Engineer: The nanobody covers a patch of helix, strand and loop on 3-aminobutyryl-CoA ammonia lyase from Eubacteriales.

The target is: MSEQSVTFRYRMSDRDVFYGGGVVNGARSITLANEAANRLMAKVFQNTGHCIEVRKVRLYEPCFAGDYMEFMARVRKMEGNRAVLEVRSFKIIEVPENPPYPSSIDVLPEPLLSTVVQFVYETY

The starting binder is: EVQLVESGGGLVQAGGSLRLSCVASGITVSSSPMAWYRQPPGNERDWVATINGDFTAYADSVKGRFTVSRDNAKNTLYLQMNSLEPEDTATYYCWDMKNRIWGQGTLVTVSS

Predicted structure:
Amino acid sequence: MSEQSVTFRYRMSDRDVFYGGGVVNGARSITLANEAANRLMAKVFQNTGHCIEVRKVRLYEPCFAGDYMEFMARVRKMEGNRAVLEVRSFKIIEVPENPPYPSSIDVLPEPLLSTVVQFVYETY
Amino acid sequence: EVQLVESGGGLVQAGGSLRLSCVASGITVSSSPMAWYRQPPGNERDWVATINGDFTAYADSVKGRFTVSRDNAKNTLYLQMNSLEPEDTATYYCWDMKNRIWGQGTLVTVSS
């Protein structure tokens, strides 16, 4: 990777689930992605600024309560005084379909892309 | 008075390397997010790279080829440019984001 990014990890919980079956609401994933964008703004610009647009939202692999996600944010480009940030999230650890124990987990050999979102922030 | 002075530009063959310097006075480069922009002939200024503390970000067109850094003791911002292409021909400016101050620019010409 030729540039630095802001990353954080988050374990999905029952509180993140909106529907039965343990599937996490996509809106919750976008909220967490925005947290990564806010952290990136502080790191790059010393100013969280104001998010003025959310664009190009793609929801790929769903996530469930118990899954461990990694959110990665980077600056995609600058449009005048506006920063276009891209956040991607990946499933990195999941709860097995039929766990032999309640606490069972599977570490995935490759992270699975779950969400891609662009946020546009005004900077200074 | 706050000033930013770029240097190190010149003519270089495609595939070559060049290091640009931006010496600051009246401010401390570590106190502000600093950036490099470039203006190709007849075009608008394009963002190249930003540095704030140890955190760096790059435009897609320069990733893996350019590296932004600074030397706080010399109050100087650097842009190391490797594997230069003719499309990199531009006047390069350093930019103090917090104080909103531009340097005067240094011309880089990359020939085929």

Analyst: All structures and outcomes here are computed, not measured. Numbering is sequential along each chain, with no antibody scheme. Each round mutates the reference, the best binder so far, which stays until something beats it.

Engineer: How would tyrosine in place of Lys98 change the interaction?

Analyst: It is predicted to weaken it. This CDR3 lysine only grazes target Gln46 and Tyr124, and the variant has no reliable pose, so the contacts leave the loss unexplained.

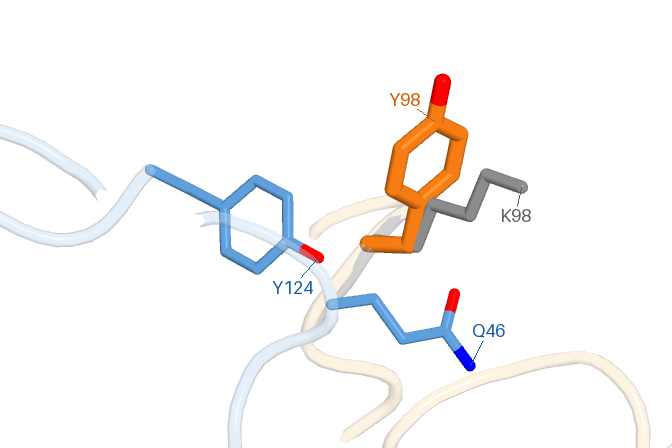
Tyrosine in place of Lys98 near target Gln46 and Tyr124, with the old side chain gray, the new orange and the target blue. Throughout, dashed lines are the polar contacts of just the one model drawn; a bond that most other predictions lack is treated as absent in the text.

Engineer: Is aspartate in place of Asn52, with tryptophan in place of Asp54, deleterious?

Analyst: Yes, as modelled. In CDR2, Asn52 hydrogen-bonds to target Gln46 and the Lys43 backbone, while Asp54's backbone bonds to target Gln4. The variant cannot be placed confidently, and this round cannot apportion blame.

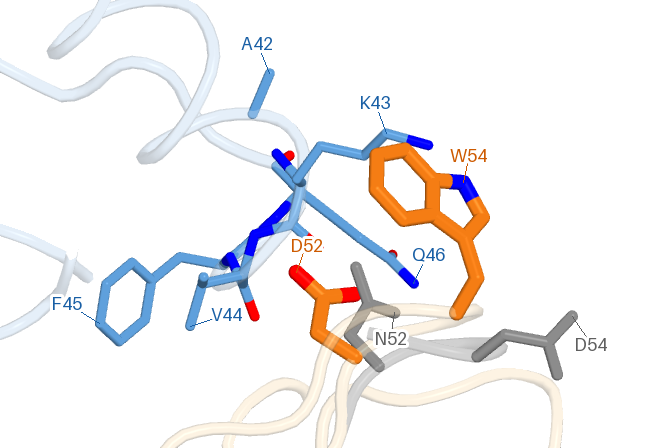
Aspartate in place of Asn52 and tryptophan in place of Asp54, with target Ala42 through Gln46.

Engineer: What's the verdict on leucine in place of Arg100?

Analyst: Unfavorable: weaker predicted binding. This CDR3 arginine lies against target Tyr124. Leucine's contacts are uncertain, but it may lack the reach or charge that suits the aromatic ring.

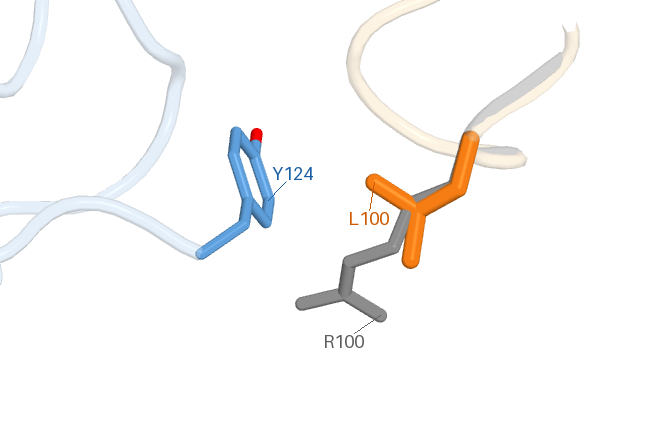
Leucine in place of Arg100, beside target Tyr124.

Engineer: Up, down or flat: lysine in place of Ser31, plus isoleucine in place of Met97?

Analyst: Predicted binding goes down. Ser31 in CDR1 brushes target Gln46, while Met97 in CDR3 rests on target Phe45 and Tyr124. Branched isoleucine might fit those rings poorly, but no clear pose emerges and either mutation could be responsible.

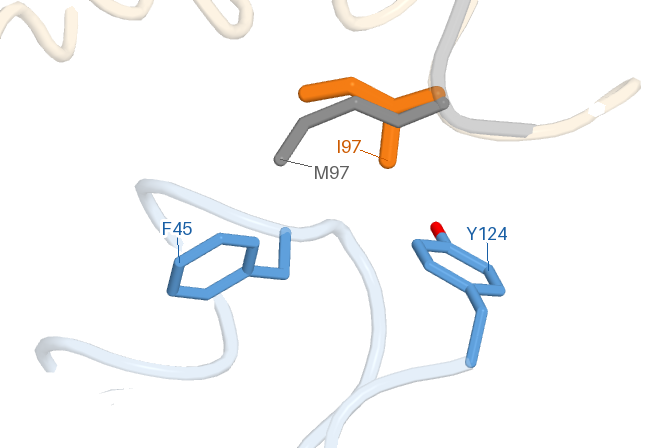
Isoleucine in place of Met97, with target Phe45 and Tyr124.

Engineer: Would I regret ordering lysine in place of Ala57 with leucine in place of Lys98?

Analyst: Probably; computed binding gets worse. Ala57 in CDR2 touches target Val75, an unpromising neighbor for a charge. However, the new arrangement is uncertain, and losing the peripheral Lys98 may also matter.

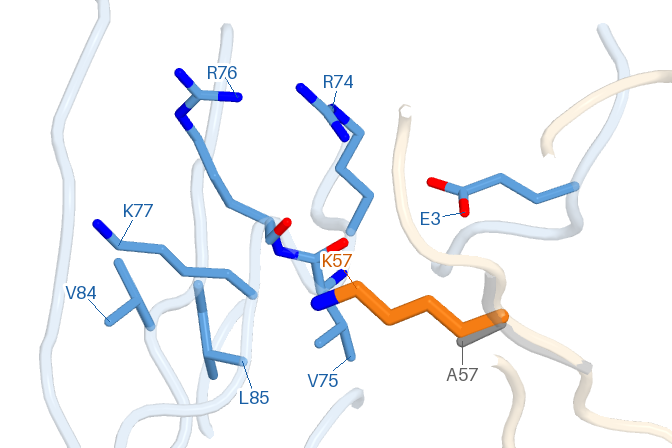
Lysine in place of Ala57, near target Glu3 and Arg74 through Lys77.

Engineer: Describe the affinity change with phenylalanine in place of Asp54.

Analyst: Predicted affinity falls. Asp54 bonds to target Gln4 through its backbone, which phenylalanine also has. With no dependable pose for the variant, the cause is unclear.

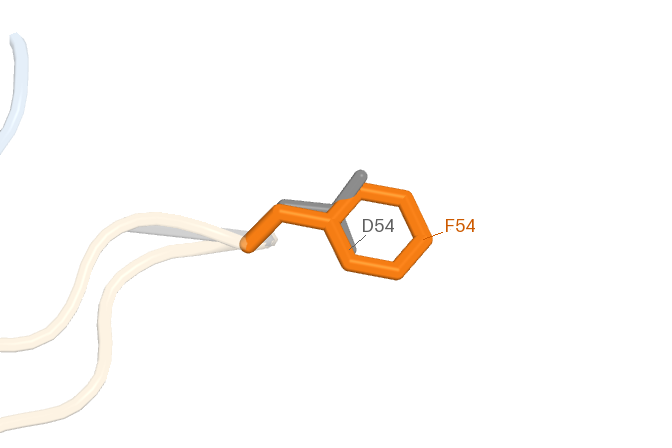
Phenylalanine in place of Asp54 on the binder.

Engineer: How would leucine in place of Phe55 change the interaction?

Analyst: It is expected to weaken it. This CDR2 ring nestles among target Gln4, Ser5, Val6, Leu40, Lys43 and Val44, bridging strand and helix. Leucine's placement is uncertain, but it probably fills less of that space.

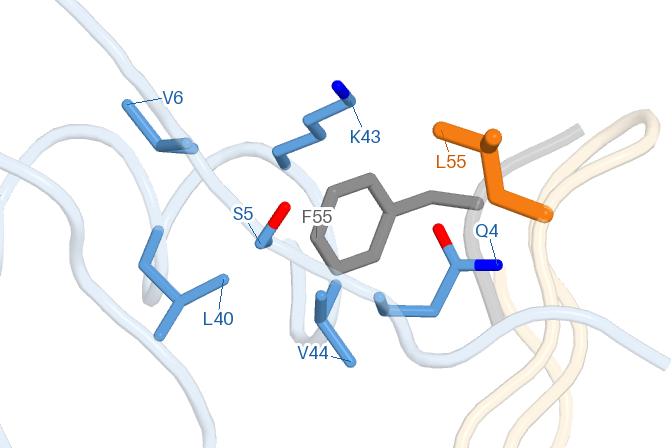
Leucine in place of Phe55, among target Val6, Leu40, Lys43 and Val44.

Engineer: Is lysine in place of Phe55 deleterious?

Analyst: Yes, in the prediction. No trustworthy pose results. Lysine presumably gives up the ring's packing while bringing positive charge near target Lys43 and its nonpolar neighbors.

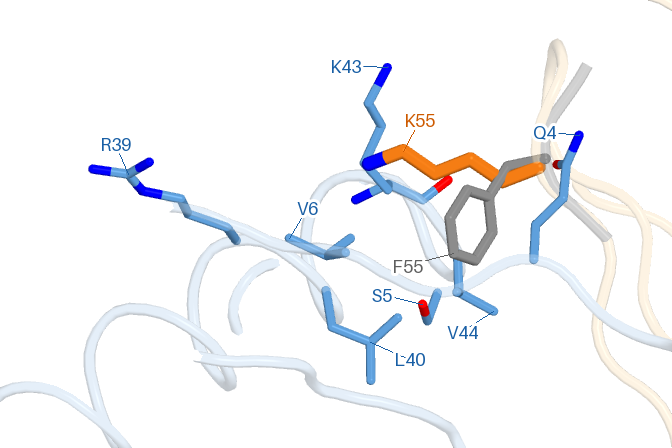
Lysine in place of Phe55, among target Val6, Arg39, Leu40 and Lys43.

Engineer: What's the verdict on aspartate in place of Asn52 alone?

Analyst: Unfavorable: weaker modelled binding. Asparagine's amide can donate a hydrogen bond to the target's Lys43 backbone, and aspartate's carboxylate cannot. That is a plausible cause, though the new contacts are unresolved.

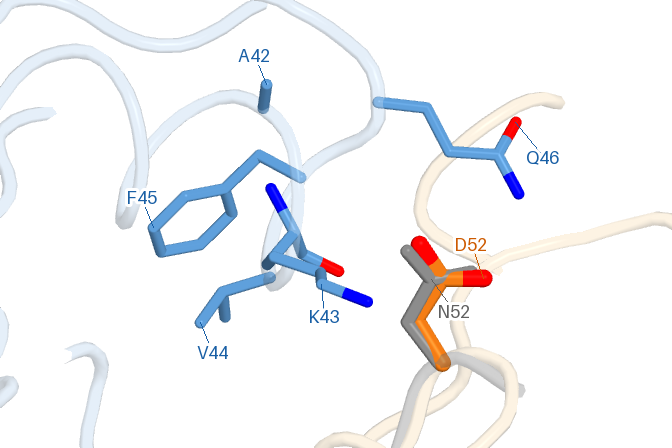
Aspartate in place of Asn52, beside target Lys43, Val44 and Gln46.

Engineer: Up, down or flat: alanine in place of Thr56?

Analyst: Up, by a large predicted margin, and this becomes the reference. Threonine's backbone bonds to target Gln4; alanine pairs with Gln4 backbone to backbone and also touches target Met1. Binder Ile51 and Thr67 now meet Met1 too, and Tyr58 hydrogen-bonds to its backbone, although Asn52 loses its packing against target Lys43. The smaller side chain seems to let the target's N-terminus settle along CDR2.

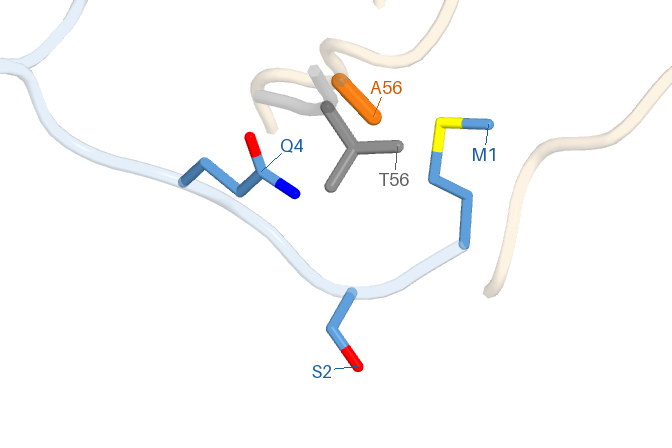
Alanine in place of Thr56, with target Met1, Ser2 and Gln4.

Engineer: Would I regret ordering arginine in place of Ala57?

Analyst: Probably; predicted binding gets far worse. Alanine sits against target Val44 and Val75. The variant finds no convincing pose, perhaps because that nonpolar space cannot take a long, charged side chain.

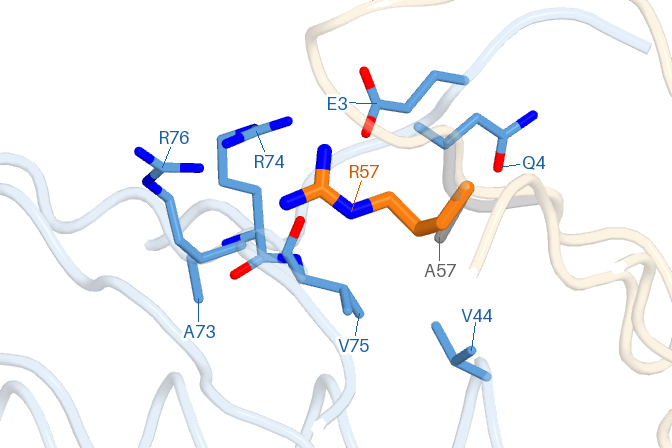
Arginine in place of Ala57, near target Val44, Arg74 and Val75.

Engineer: Describe the affinity change with phenylalanine in place of Ile51.

Analyst: Predicted affinity holds about steady, so Ile51 stays. CDR2 positions 51 and 56 lose touch with target Met1, and target Gln46 loses its Pro33 packing and Asn52 hydrogen bond from the binder. Gains may compensate: binder Tyr37 and Asn52 bond to the backbones of target Gly80 and Val44, respectively, and Thr50 meets target Phe45.

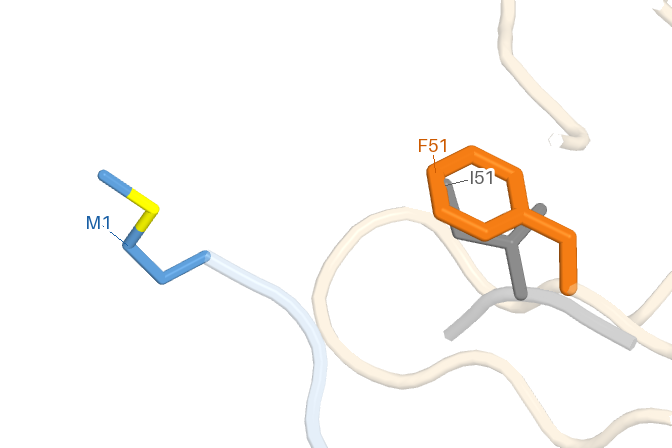
Phenylalanine in place of Ile51, with target Met1.

Engineer: How would valine in place of Ala57 change the interaction?

Analyst: It is predicted to strengthen it, and valine joins the reference. It touches the same target Val44 and Val75, probably more snugly, and binder Ala56 gains further backbone hydrogen bonding to target Gln4.

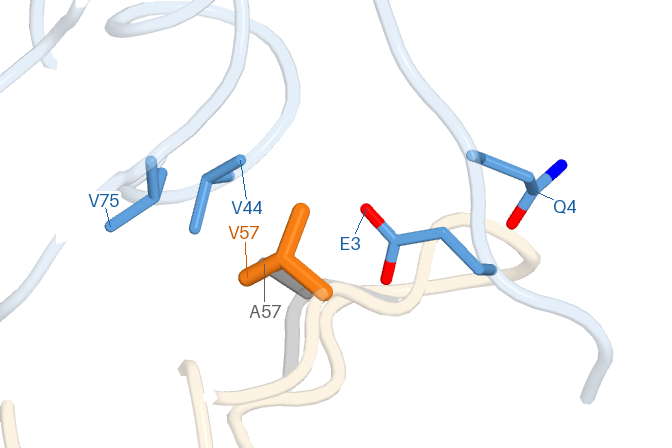
Valine in place of Ala57, with target Gln4, Val44 and Val75.

Engineer: Is leucine in place of Asn52, with valine in place of Arg100, deleterious?

Analyst: Yes, severely so in the model. Asn52 bonds to target Lys43 and Gln46, and Arg100 now bonds to the target's Tyr124 backbone. Nonpolar side chains cannot supply such hydrogen bonds, though the pose is undetermined and each mutation's share unknown.

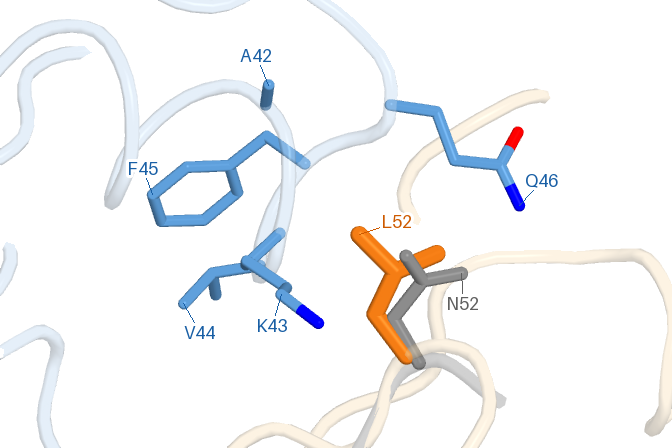
Leucine in place of Asn52, beside target Lys43, Val44 and Gln46.

Engineer: What's the verdict on proline in place of Ser32?

Analyst: Indifferent: no real predicted change, so serine stays. Its glancing CDR1 contact with target Gln46 disappears, as does Arg100's bond to target Tyr124, suggesting that neither is essential.

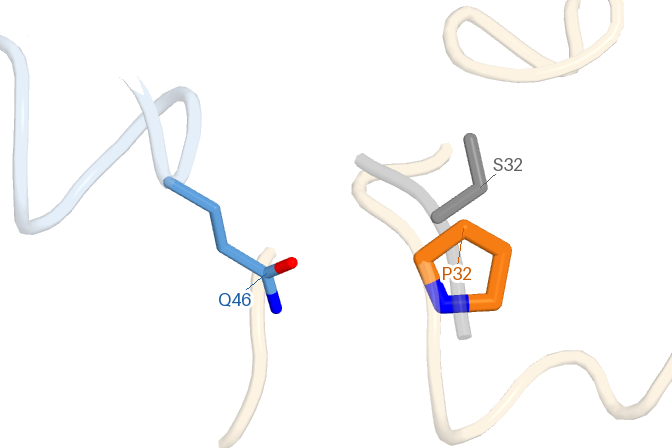
Proline in place of Ser32, near target Gln46.

Engineer: Up, down or flat: valine in place of Asp54?

Analyst: Flat, as computed, and the reference stands. Valine makes no lasting contact, giving up the bond to target Gln4. Binder Phe55 also loses target Ser5 and Leu40, and binder Met97 loses target Thr123. The contacts don't explain why this costs so little.

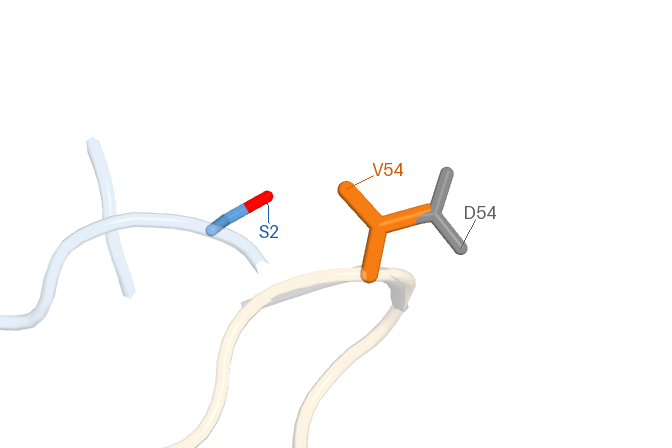
Valine in place of Asp54, near target Ser2.

Engineer: Would I regret ordering lysine in place of Gly53 with tryptophan in place of Met97?

Analyst: No, predicted binding improves, and both enter the reference. Tryptophan keeps target Phe45 and Tyr124, loses Thr123 and reaches Met78 and Asn81. In CDR2, lysine skims target Gln46, where glycine has no stable contact. The broad ring may cover the surface better, but neither mutation appears alone, so credit belongs to the pair.

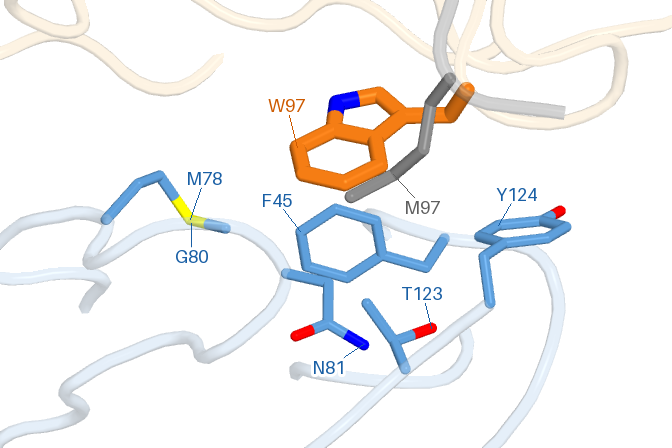
Tryptophan in place of Met97, among target Phe45, Met78, Asn81 and Tyr124.

Engineer: Describe the affinity change with aspartate in place of Ala56.

Analyst: Predicted affinity falls sharply. Alanine lies against target Met1 and bonds to Gln4, while the variant has no settled pose. As with threonine, a larger, more polar side chain may obstruct the target's N-terminus.

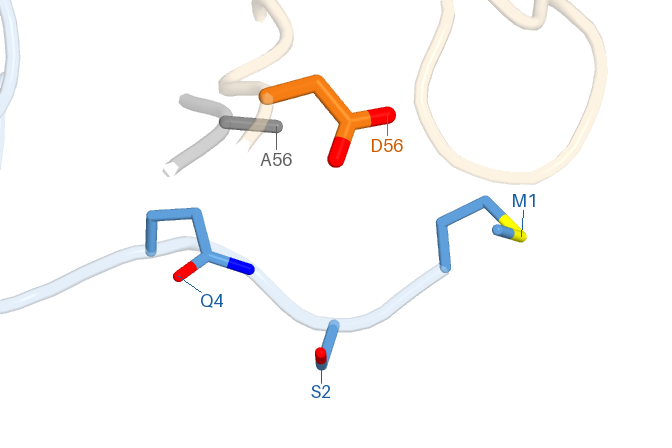
Aspartate in place of Ala56, with target Met1, Ser2 and Gln4.

Engineer: How would leucine in place of Phe55, with phenylalanine in place of Tyr58, change the interaction?

Analyst: They are predicted to weaken it. Leucine keeps target Gln4, Lys43 and Val44 but loses Ser5, Val6 and Leu40. Nearby in CDR2, Phe58 retains target Glu3 and picks up Ser2, but loses both packing and the hydrogen bond with Met1, plausibly for want of a hydroxyl. Leucine already hurts alone in an earlier round; Phe58's share is unknown.

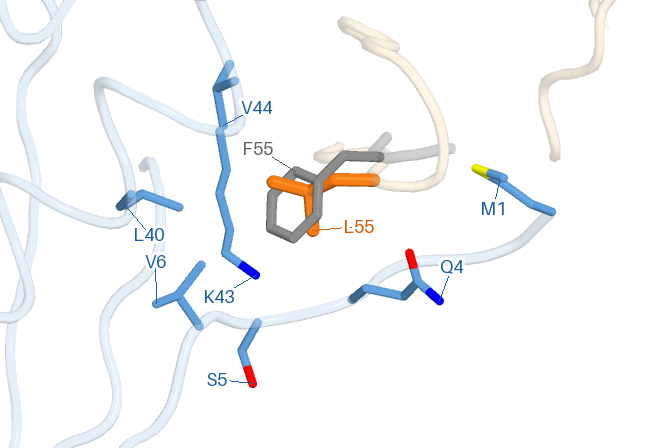
Leucine in place of Phe55, with target Gln4, Val6, Leu40 and Val44.

Engineer: Which design comes out best?

Analyst: The one with lysine in place of Gly53, alanine in place of Thr56, valine in place of Ala57 and tryptophan in place of Met97. It is predicted to bind far better than the start, with a confidently modelled interface.

Its sequence is: EVQLVESGGGLVQAGGSLRLSCVASGITVSSSPMAWYRQPPGNERDWVATINKDFAVYADSVKGRFTVSRDNAKNTLYLQMNSLEPEDTATYYCWDWKNRIWGQGTLVTVSS

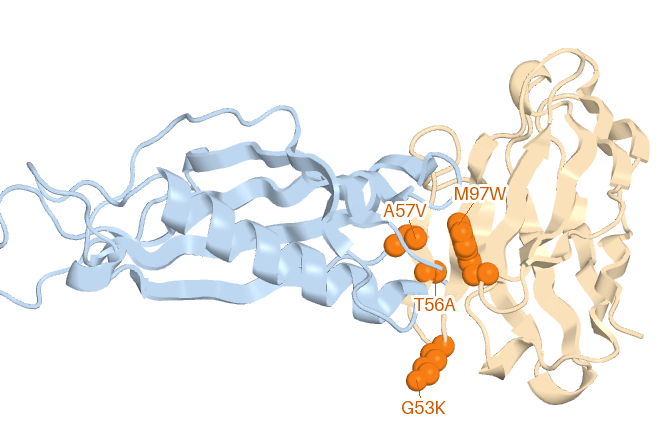
The final complex, with the target pale blue, the binder pale orange and side chains that differ from the start as orange spheres.

Engineer: What does this target want from a binder?

Analyst: The predictions favor a closely fitted CDR2. That means an amide at 52 for target Lys43 and Gln46, an aromatic ring at 55 between strand and helix, and a compact nonpolar residue at 57 against target Val44 and Val75. Small alanine at 56 suits the target's N-terminus, which binder Tyr58 also holds.

In CDR3, they favor keeping Lys98 and Arg100, with tryptophan at 97 over target Phe45 and Tyr124, supported only alongside binder Lys53. The framework contributes Trp47 against target Val75, Lys77 and Met78, and Asp60's salt bridges to target Arg74 and Arg76, though no round varies either.

They disfavor charge at 55, 56 or 57, leucine at 55, aspartate at 52 and phenylalanine at 54.